How do you hold on to a protein surface where oily side chains, charged groups and the backbone of a strand lie side by side? Every polar group that a binder covers gives up water and needs a new partner, while the nonpolar patches call for a matching shape. That is the problem posed by our target, a secreted glycoprotein from Haloferacales, or possibly one domain of it.

Here is the target's sequence: MNRRELLQLTGVSLGFIATGCVGIDPPQDTDSDSDQSENSTPGLDANTETTQTPDPDQSETPSFAEINAEARQTLDPDHSIQIKNELSDPVNVRATVTRETTGETVHNQTYTLQPDATVMAYNTRQANPDSIEEFNVSVTANGSTDSFLVETDQCMGDVIAQVTESEGIDMVYSIC

We begin with this 71-residue minibinder: QLKFRFVDLPKPKQPKPGVLHINFRPRKDEDGEKIFEYGLSPEAYYKGKKLSEKQIEEQFENSLKTLEKLQ

Predicted complex (target, then binder):
């Protein structure tokens, strides 16, 4: 399990580095960092902790797997759904949010978005502030529709739908 | 099985301190096959401490399991 996913991760990382995507720099800081680290003796990681009794602290640091599992069982009622028009023309966008288990529609609204405009279309707290629940989020614009299933736990973050010429609708979301 | 490509993604609000999130955007590649673009700050932190590359790879691996569950 982990070995195969690790190979995929390694392949992706090496592929991007090796293919020389030199034209796609993050606009930042490549120079860098060199002096901000102050260099000489960052000494940040090493010595401070060796003077303490060893070991009792290791058991208090859970793995990411344990952190993520706890997050998936913990309510976060707030998940925002934003829509951004990345086109150069105004666009009409429909956002529909439906309870997954029952099919009940809790939100169904249309917005006219000017170029570069963003709307906060919904927040799942409005439908259920009390328990973890799954919602289907669907966005339609210019004849294209895309959807994403939101579970209202701490492992899932917010959602941004982008209206673009190349893909119609892109859904950007965060997960642990 | 899943295909991935690193890109600079817009950053949704980070929902909770202490939980490290990976940002994903499903798209189609040049052959029309599904690919997930993903983004993570190259300097990732957890509870104020900078993460090593190994820790970042571990969290990405766990996020893939979450992503597969959602599919």
């Amino acid at each position: 399990m982990n070995r195969r996913e690790l190979l995929q991760l390694t392949g992706v990382s090496l592929g991007f580095i090796a293919t020389g995507c030199v034209g796609i720099d993050p606009p930042q800081d490549t120079d860098s960092d060199s002096d901000q680290s102050e260099n000489s003796t960052p000494g940040l990681d090493a010595n401070t902790e060796t003077t303490q009794t060893p070991d009792p602290d290791q058991s208090e640091t859970p793995s990411f797997a344990e952190i993520n599992a706890e997050a998936r069982q913990t309510l976060d009622p707030d998940h925002s759904i934003q829509i951004k028009n990345e086109l150069s023309d105004p666009v009409n966008v429909r956002a529909t949010v439906t309870r997954e288990t029952t099919g009940e529609t809790v939100h169904n609204q249309t917005y006219t978005l000017q170029p570069d405009a963003t709307v906060m279309a919904y927040n799942t707290r409005q439908a259920n502030p009390d328990s973890i629940e799954e919602f289907n989020v669907s966005v339609t614009a210019n004849g294209s529709t895309d959807s994403f299933l939101v579970e209202t736990d701490q492992c899932m973050g917010d959602v941004i739908a982008q209206v673009t010429e190349s893909e119609g609708i892109d859904m950007v979301y965060s997960i642990c | 099985q899943l295909k991935f490509r690193f890109v600079d993604l817009p950053k949704p609000k980070q929902p909770k301190p202490g939980v490290l999130h990976i940002n994903f955007r499903p798209r189609k590649d040049e052959d029309g096959e599904k690919i997930f673009e993903y983004g993570l700050s190259p300097e990732a932190y957890y509870k104020g401490k900078k993460l090593s590359e190994k820790q970042i790879e571990e969290q990405f691996e766990n996020s893939l399991k979450t992503l597969e569950k959602l599919q």

Every structure and binding effect here is computed, and none is measured. Each design is made from the best one so far, the current lead, and compared with it.

We start with F to L at position 6, in the binder's first strand, and S to P at position 41, in a loop. Predicted binding strength for this variant seems higher than for the starting design. The old F6 only grazes the target's F16, L6 has no lasting contact, and position 41 has none before or after. Proline can stiffen a loop, but the contacts don't explain the gain. Both changes go forward in the current lead.

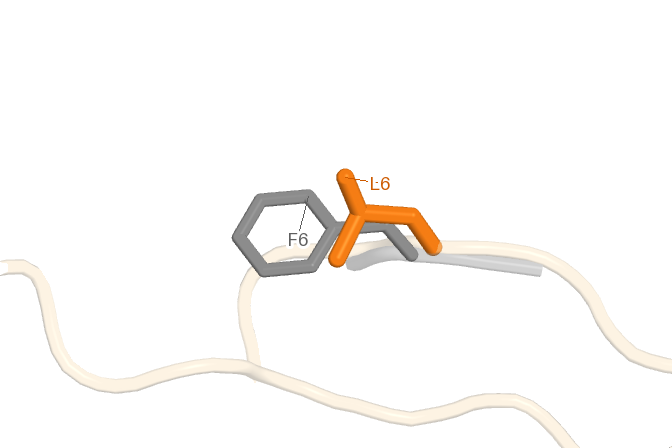
F to L at position 6, with the old side chain gray and the new one orange; target residues, blue in close-ups, are too distant to appear here. These views use one predicted model apiece and draw its polar contacts as dashes; only those that persist from model to model count as bonds in the text.

Now take T to R at position 66, in the binder's helix. What this change produces, by prediction, is far weaker binding. T66 hydrogen-bonds to the target's R72 and the backbone of C176, and rests against I175. Arginine reaches the target's E151 and D153 to form salt bridges, but it also brings a positive charge close to R72. The binder shifts, and its R25 loses hold of the target's Q162 and D170. Repulsion and displacement probably outweigh the new salt bridges, and we keep threonine.

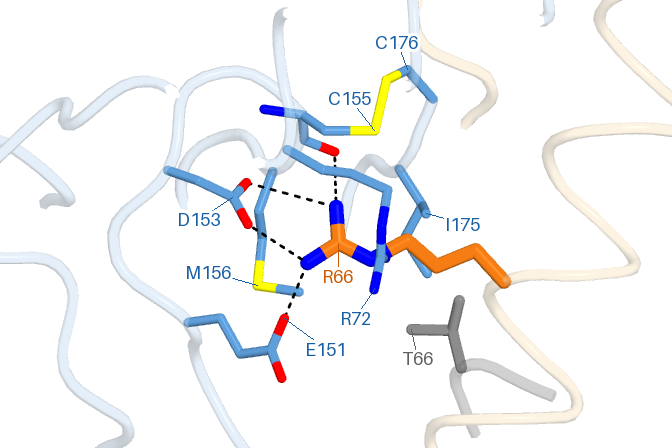
T to R at position 66, with target residues including R72, E151, D153 and I175.

The next design pairs S to T at position 52, in a loop, with T to V at position 66. Incorporating them is expected to reduce affinity. Position 52 stays clear of the target. Valine is about the size of threonine and still lies against the target's I175, but without a hydroxyl it loses the hydrogen bonds to R72 and C176. That is a plausible cause, though the two changes aren't separated. Neither is kept.

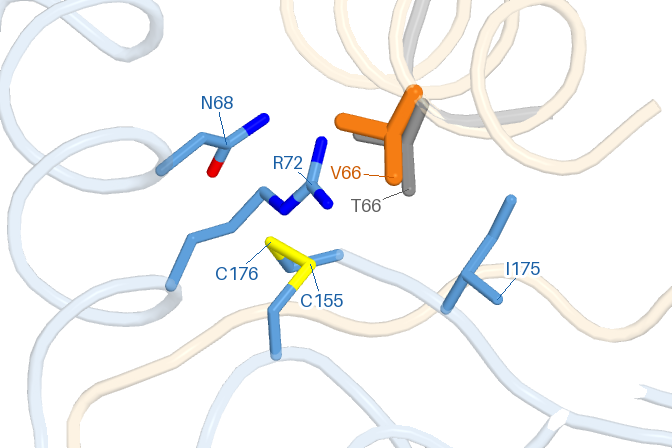
T to V at position 66, among the target's N68, R72, C155, I175 and C176.

Consider two loop changes, P to K at position 15 and Y to I at position 45. Under these, the modelled interface becomes neither appreciably stronger nor weaker. Neither original residue has a stable contact. The lysine just brushes the target's D158, and the isoleucine finds no partner. A fleeting encounter between opposite charges is probably worth little in water. The current lead stands.

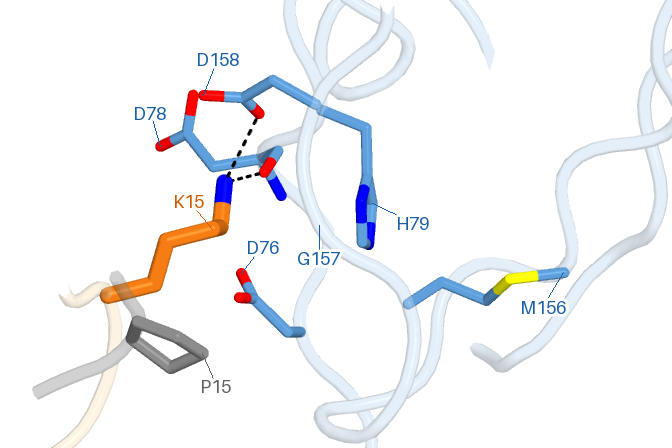
P to K at position 15, with target residues including D76, D78 and D158.

In the binder's second strand, we try F to Y at position 24 with R to T at position 25. The calculation suggests poorer binding to the target. Tyrosine preserves the backbone hydrogen bond to the target's Y173 and the contact with I175, though it no longer packs against Y173. R25 hydrogen-bonds to the target's Q162 and lies along D170 and V172, whereas the short threonine hardly reaches that surface. Either loss could matter, and the pair is dropped.

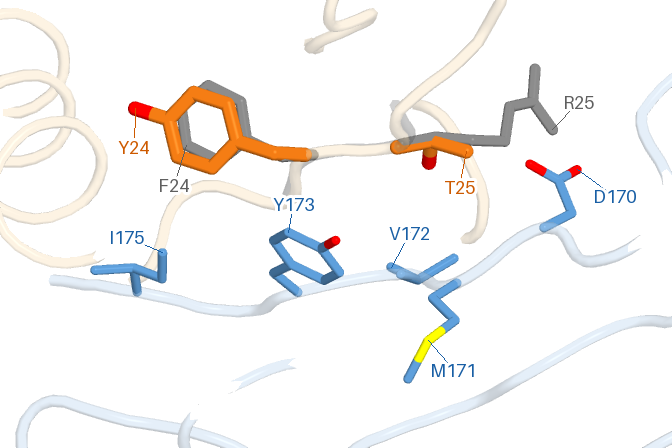
F to Y at position 24 and R to T at position 25, beside the target's D170, V172, Y173 and I175.

Next comes P to N at position 17, in a loop. Computed binding strength for this variant seems higher than for the current lead. Proline has no steady partner, while asparagine settles against the target's Q154. Its amide can donate and accept hydrogen bonds, which suits a glutamine neighbour, and removing proline may also let the loop adjust. This single change is carried forward.

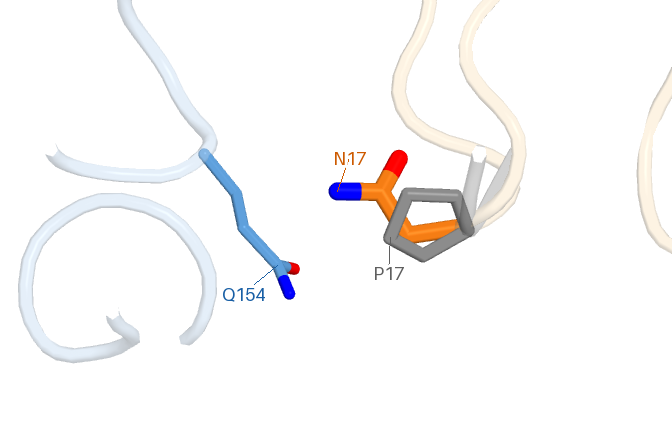
P to N at position 17, with the target's Q154.

Now we combine F to K at position 36, in the third strand, with F to L at position 60, in the helix. What they produce in the model is far weaker binding. F36 only skims the target's Y173, and lysine forms a hydrogen bond to it. Position 60 has no lasting contact either way. Meanwhile the binder's P26 comes off Y173, and its R25 leaves Q162 and D170. Perhaps the phenylalanines support the fold that presents the second strand. We keep them both.

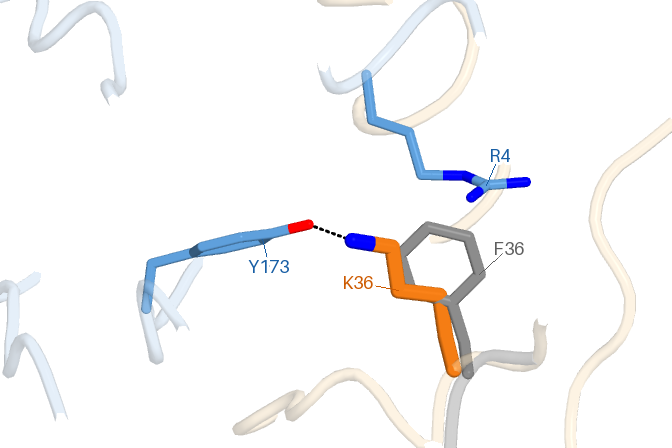
F to K at position 36, with the target's R4 and Y173.

What about P to Y at position 26, in the second strand? Incorporating it is predicted to reduce affinity sharply. The compact proline ring fits against the target's Y173, while tyrosine makes only glancing contact with D170, M171 and Y173. The binder's R25 and R27 both lose their packing against D170, and R25 loses its bond to Q162. Proline's shape seems to position this whole stretch, so it stays.

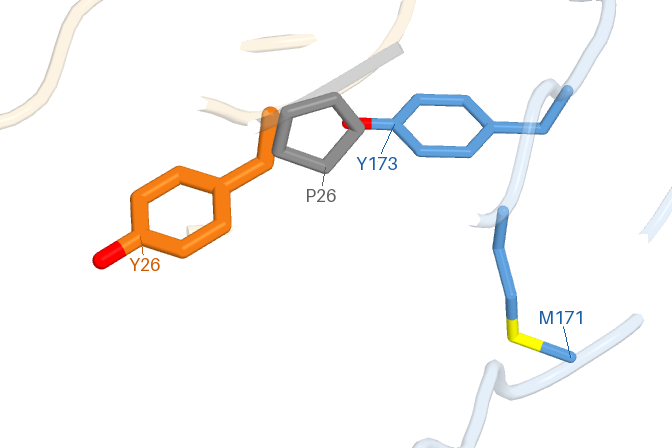
P to Y at position 26, with the target's M171 and Y173.

Our next design has L to V at position 6 and F to L at position 36. Under these changes, the predicted interface becomes weaker. Position 6 has no steady contact with either side chain, and leucine at 36 grazes the target's Y173 much as phenylalanine does. Farther away, the binder's T66 loses its bond to R72, and its L70 slips off I175. Smaller side chains may alter the binder's own packing, but we can't assign the loss to either one. The current lead is unchanged.

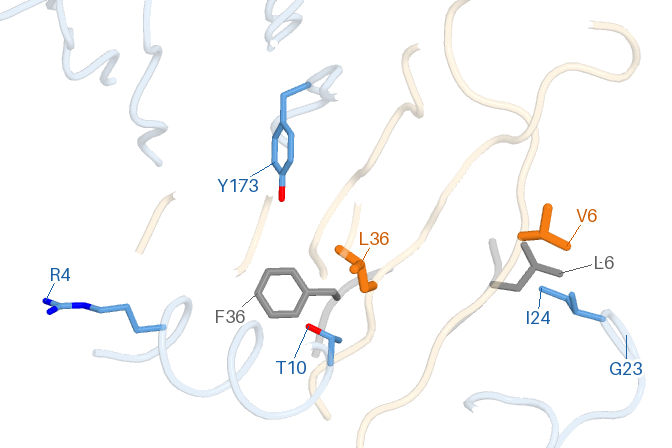
L to V at position 6 and F to L at position 36, with target residues including R4, T10 and Y173.

In the first strand, we try R to M at position 5 and L to I at position 6. Modelling suggests poorer binding to the target. Position 5 engages nothing before or after, and isoleucine adds only a faint touch on the target's R3. The contacts offer no explanation, and both changes are left behind.

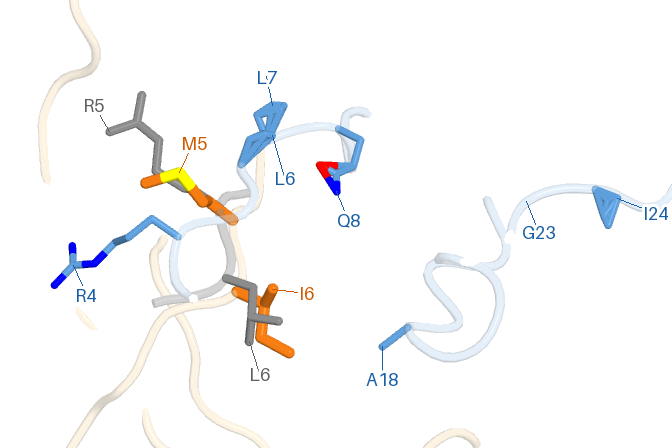
R to M at position 5 and L to I at position 6, near target residues including R4, L7 and Q8.

Then we have R to N at position 27, in the second strand, with Q to W at position 55, in the helix. Predicted binding strength seems lower than for the current lead. R27 forms a salt bridge with the target's D170; asparagine, shorter and neutral, merely brushes E167. Tryptophan lies against the target's F64, as glutamine already does, while the binder's L51 loses that contact. The missing salt bridge is a likely contributor. Neither change survives.

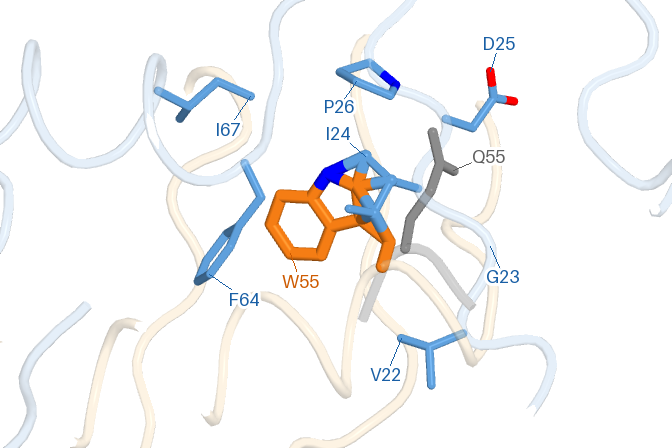
Q to W at position 55, with target residues including F64 and I67.

Within the helix, take E to R at position 53 and E to L at position 58. What this pair is expected to produce is tighter binding. Position 53 has no stable contact in either form. Position 58 meets the target's F64 in both, but leucine offers that aromatic ring a nonpolar surface in place of a carboxylate. As the binder resettles, its L20 gains contact with F64 while its L51 and Q55 lose theirs, and its K28 gains a backbone hydrogen bond to the target's E167. Leucine is the tempting explanation, although the charge reversal at 53 could contribute. Both join the current lead.

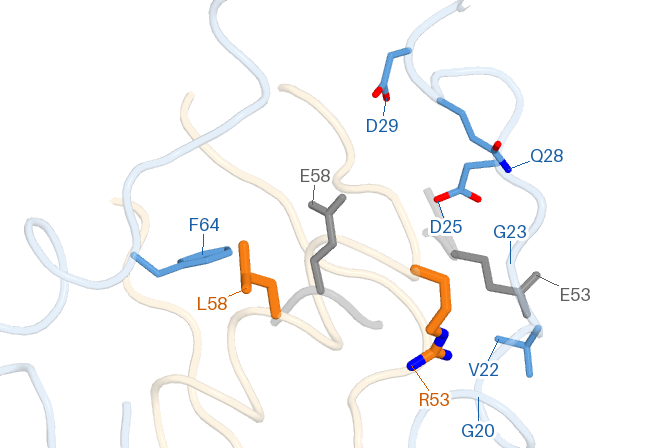
E to R at position 53 and E to L at position 58, with target residues including D25, D29 and F64.

Next are L to F at position 20, in a loop, and E to L at position 57, in the helix. Incorporating them reduces the computed affinity. L20 sits against the target's F64, whereas phenylalanine only skims F64, I175 and C176. L57 finds the target's I17, where glutamate has no partner, but the binder's N17 and K28 lose their hydrogen bonds to Q154 and E167. The larger ring may fit poorly and nudge the binder aside. We retain the current lead.

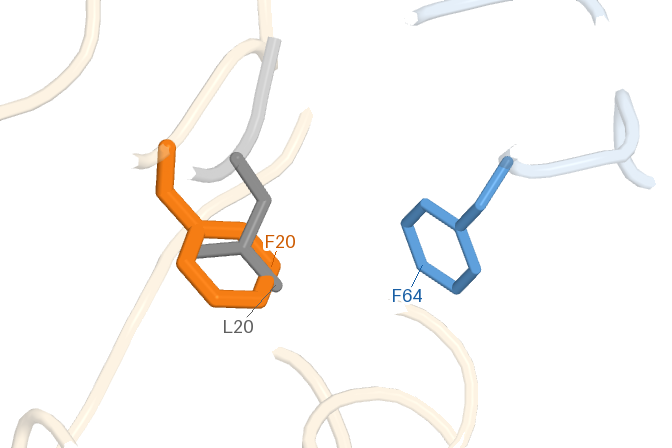
L to F at position 20, with the target's F64.

Now we make L to F at position 6 alone, restoring the original residue. Under this change, the modelled interface becomes weaker. The binder's leucine lightly touches the target's own L6, phenylalanine has no lasting contact, and the binder's L20 comes away from F64. This isolates a preference for leucine, consistent with the earlier designs at this position, and the effect is probably indirect. Leucine stays.

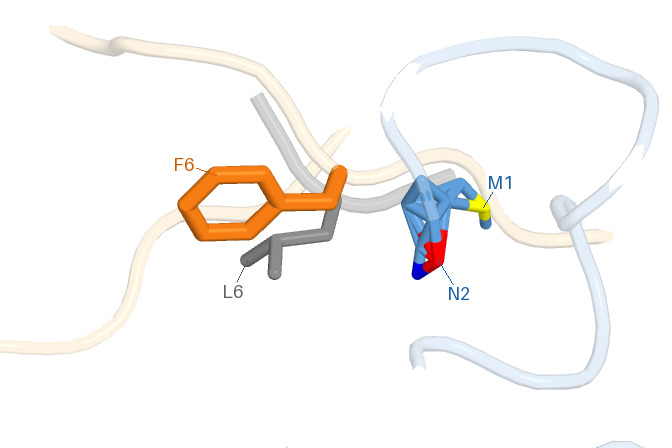
L to F at position 6, with the target's M1 and N2.

We also try F to Y at position 24 by itself. The calculation suggests essentially unchanged binding to the target. Both residues make the backbone hydrogen bond to the target's Y173 and rest against Y173 and I175. The extra hydroxyl seems tolerated, which points to the loss of R25 as the trouble in the earlier pair, although the lead has changed since then. Phenylalanine is retained.

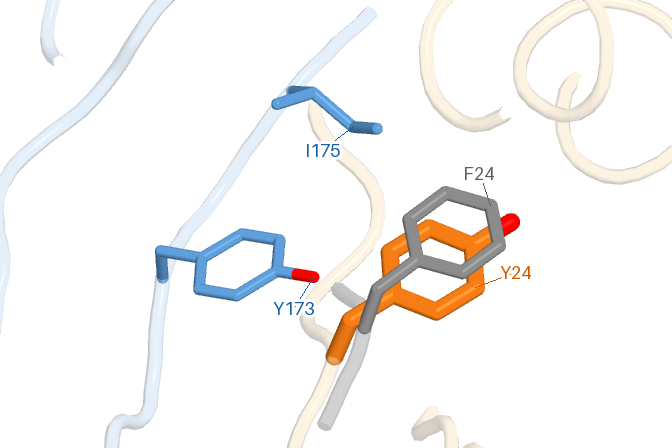
F to Y at position 24, with the target's Y173 and I175.

The best design overall therefore carries F to L at position 6, P to N at position 17, S to P at position 41, E to R at position 53 and E to L at position 58. It is predicted to bind far better than the starting design, and its interface is modelled with confidence.

Here is its sequence: QLKFRLVDLPKPKQPKNGVLHINFRPRKDEDGEKIFEYGLPPEAYYKGKKLSRKQIELQFENSLKTLEKLQ

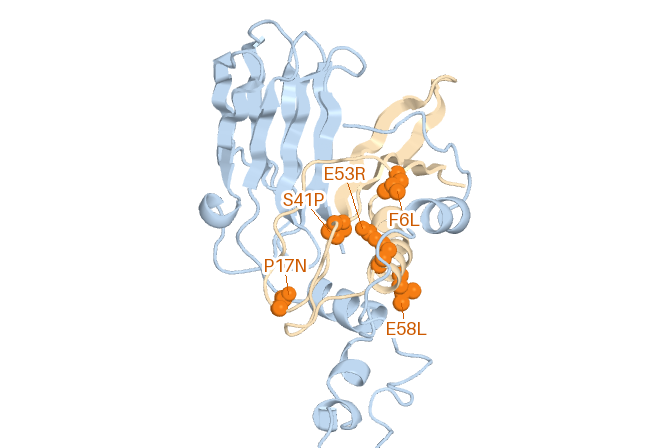
The whole final complex, with the target pale blue, the binder pale orange and the side chains that differ from the start as orange spheres.

So what does this target want? The predictions favor a binder strand whose positions 22 and 24 pair with the target's backbone at I175 and Y173, supported by hydrogen bonds from the binder's H21 and N23. They favor an aromatic ring at 24, proline at 26, and arginines at 25 and 27 to reach the target's Q162 and D170. Around that strand, they favor asparagine at 17 for the target's Q154, a small hydroxyl-bearing side chain at 66 for R72, and leucines at 67 and 70 over I175. Leucines at 20 and 58 appear to suit the target's F64, though that evidence comes from paired changes.

The same predictions argue against arginine at 66, a bulky ring at 26, and probably against shortening either strand arginine. They also favor keeping leucine at 6 and, less certainly, phenylalanine at 36, even though both lie at the margins of the interface.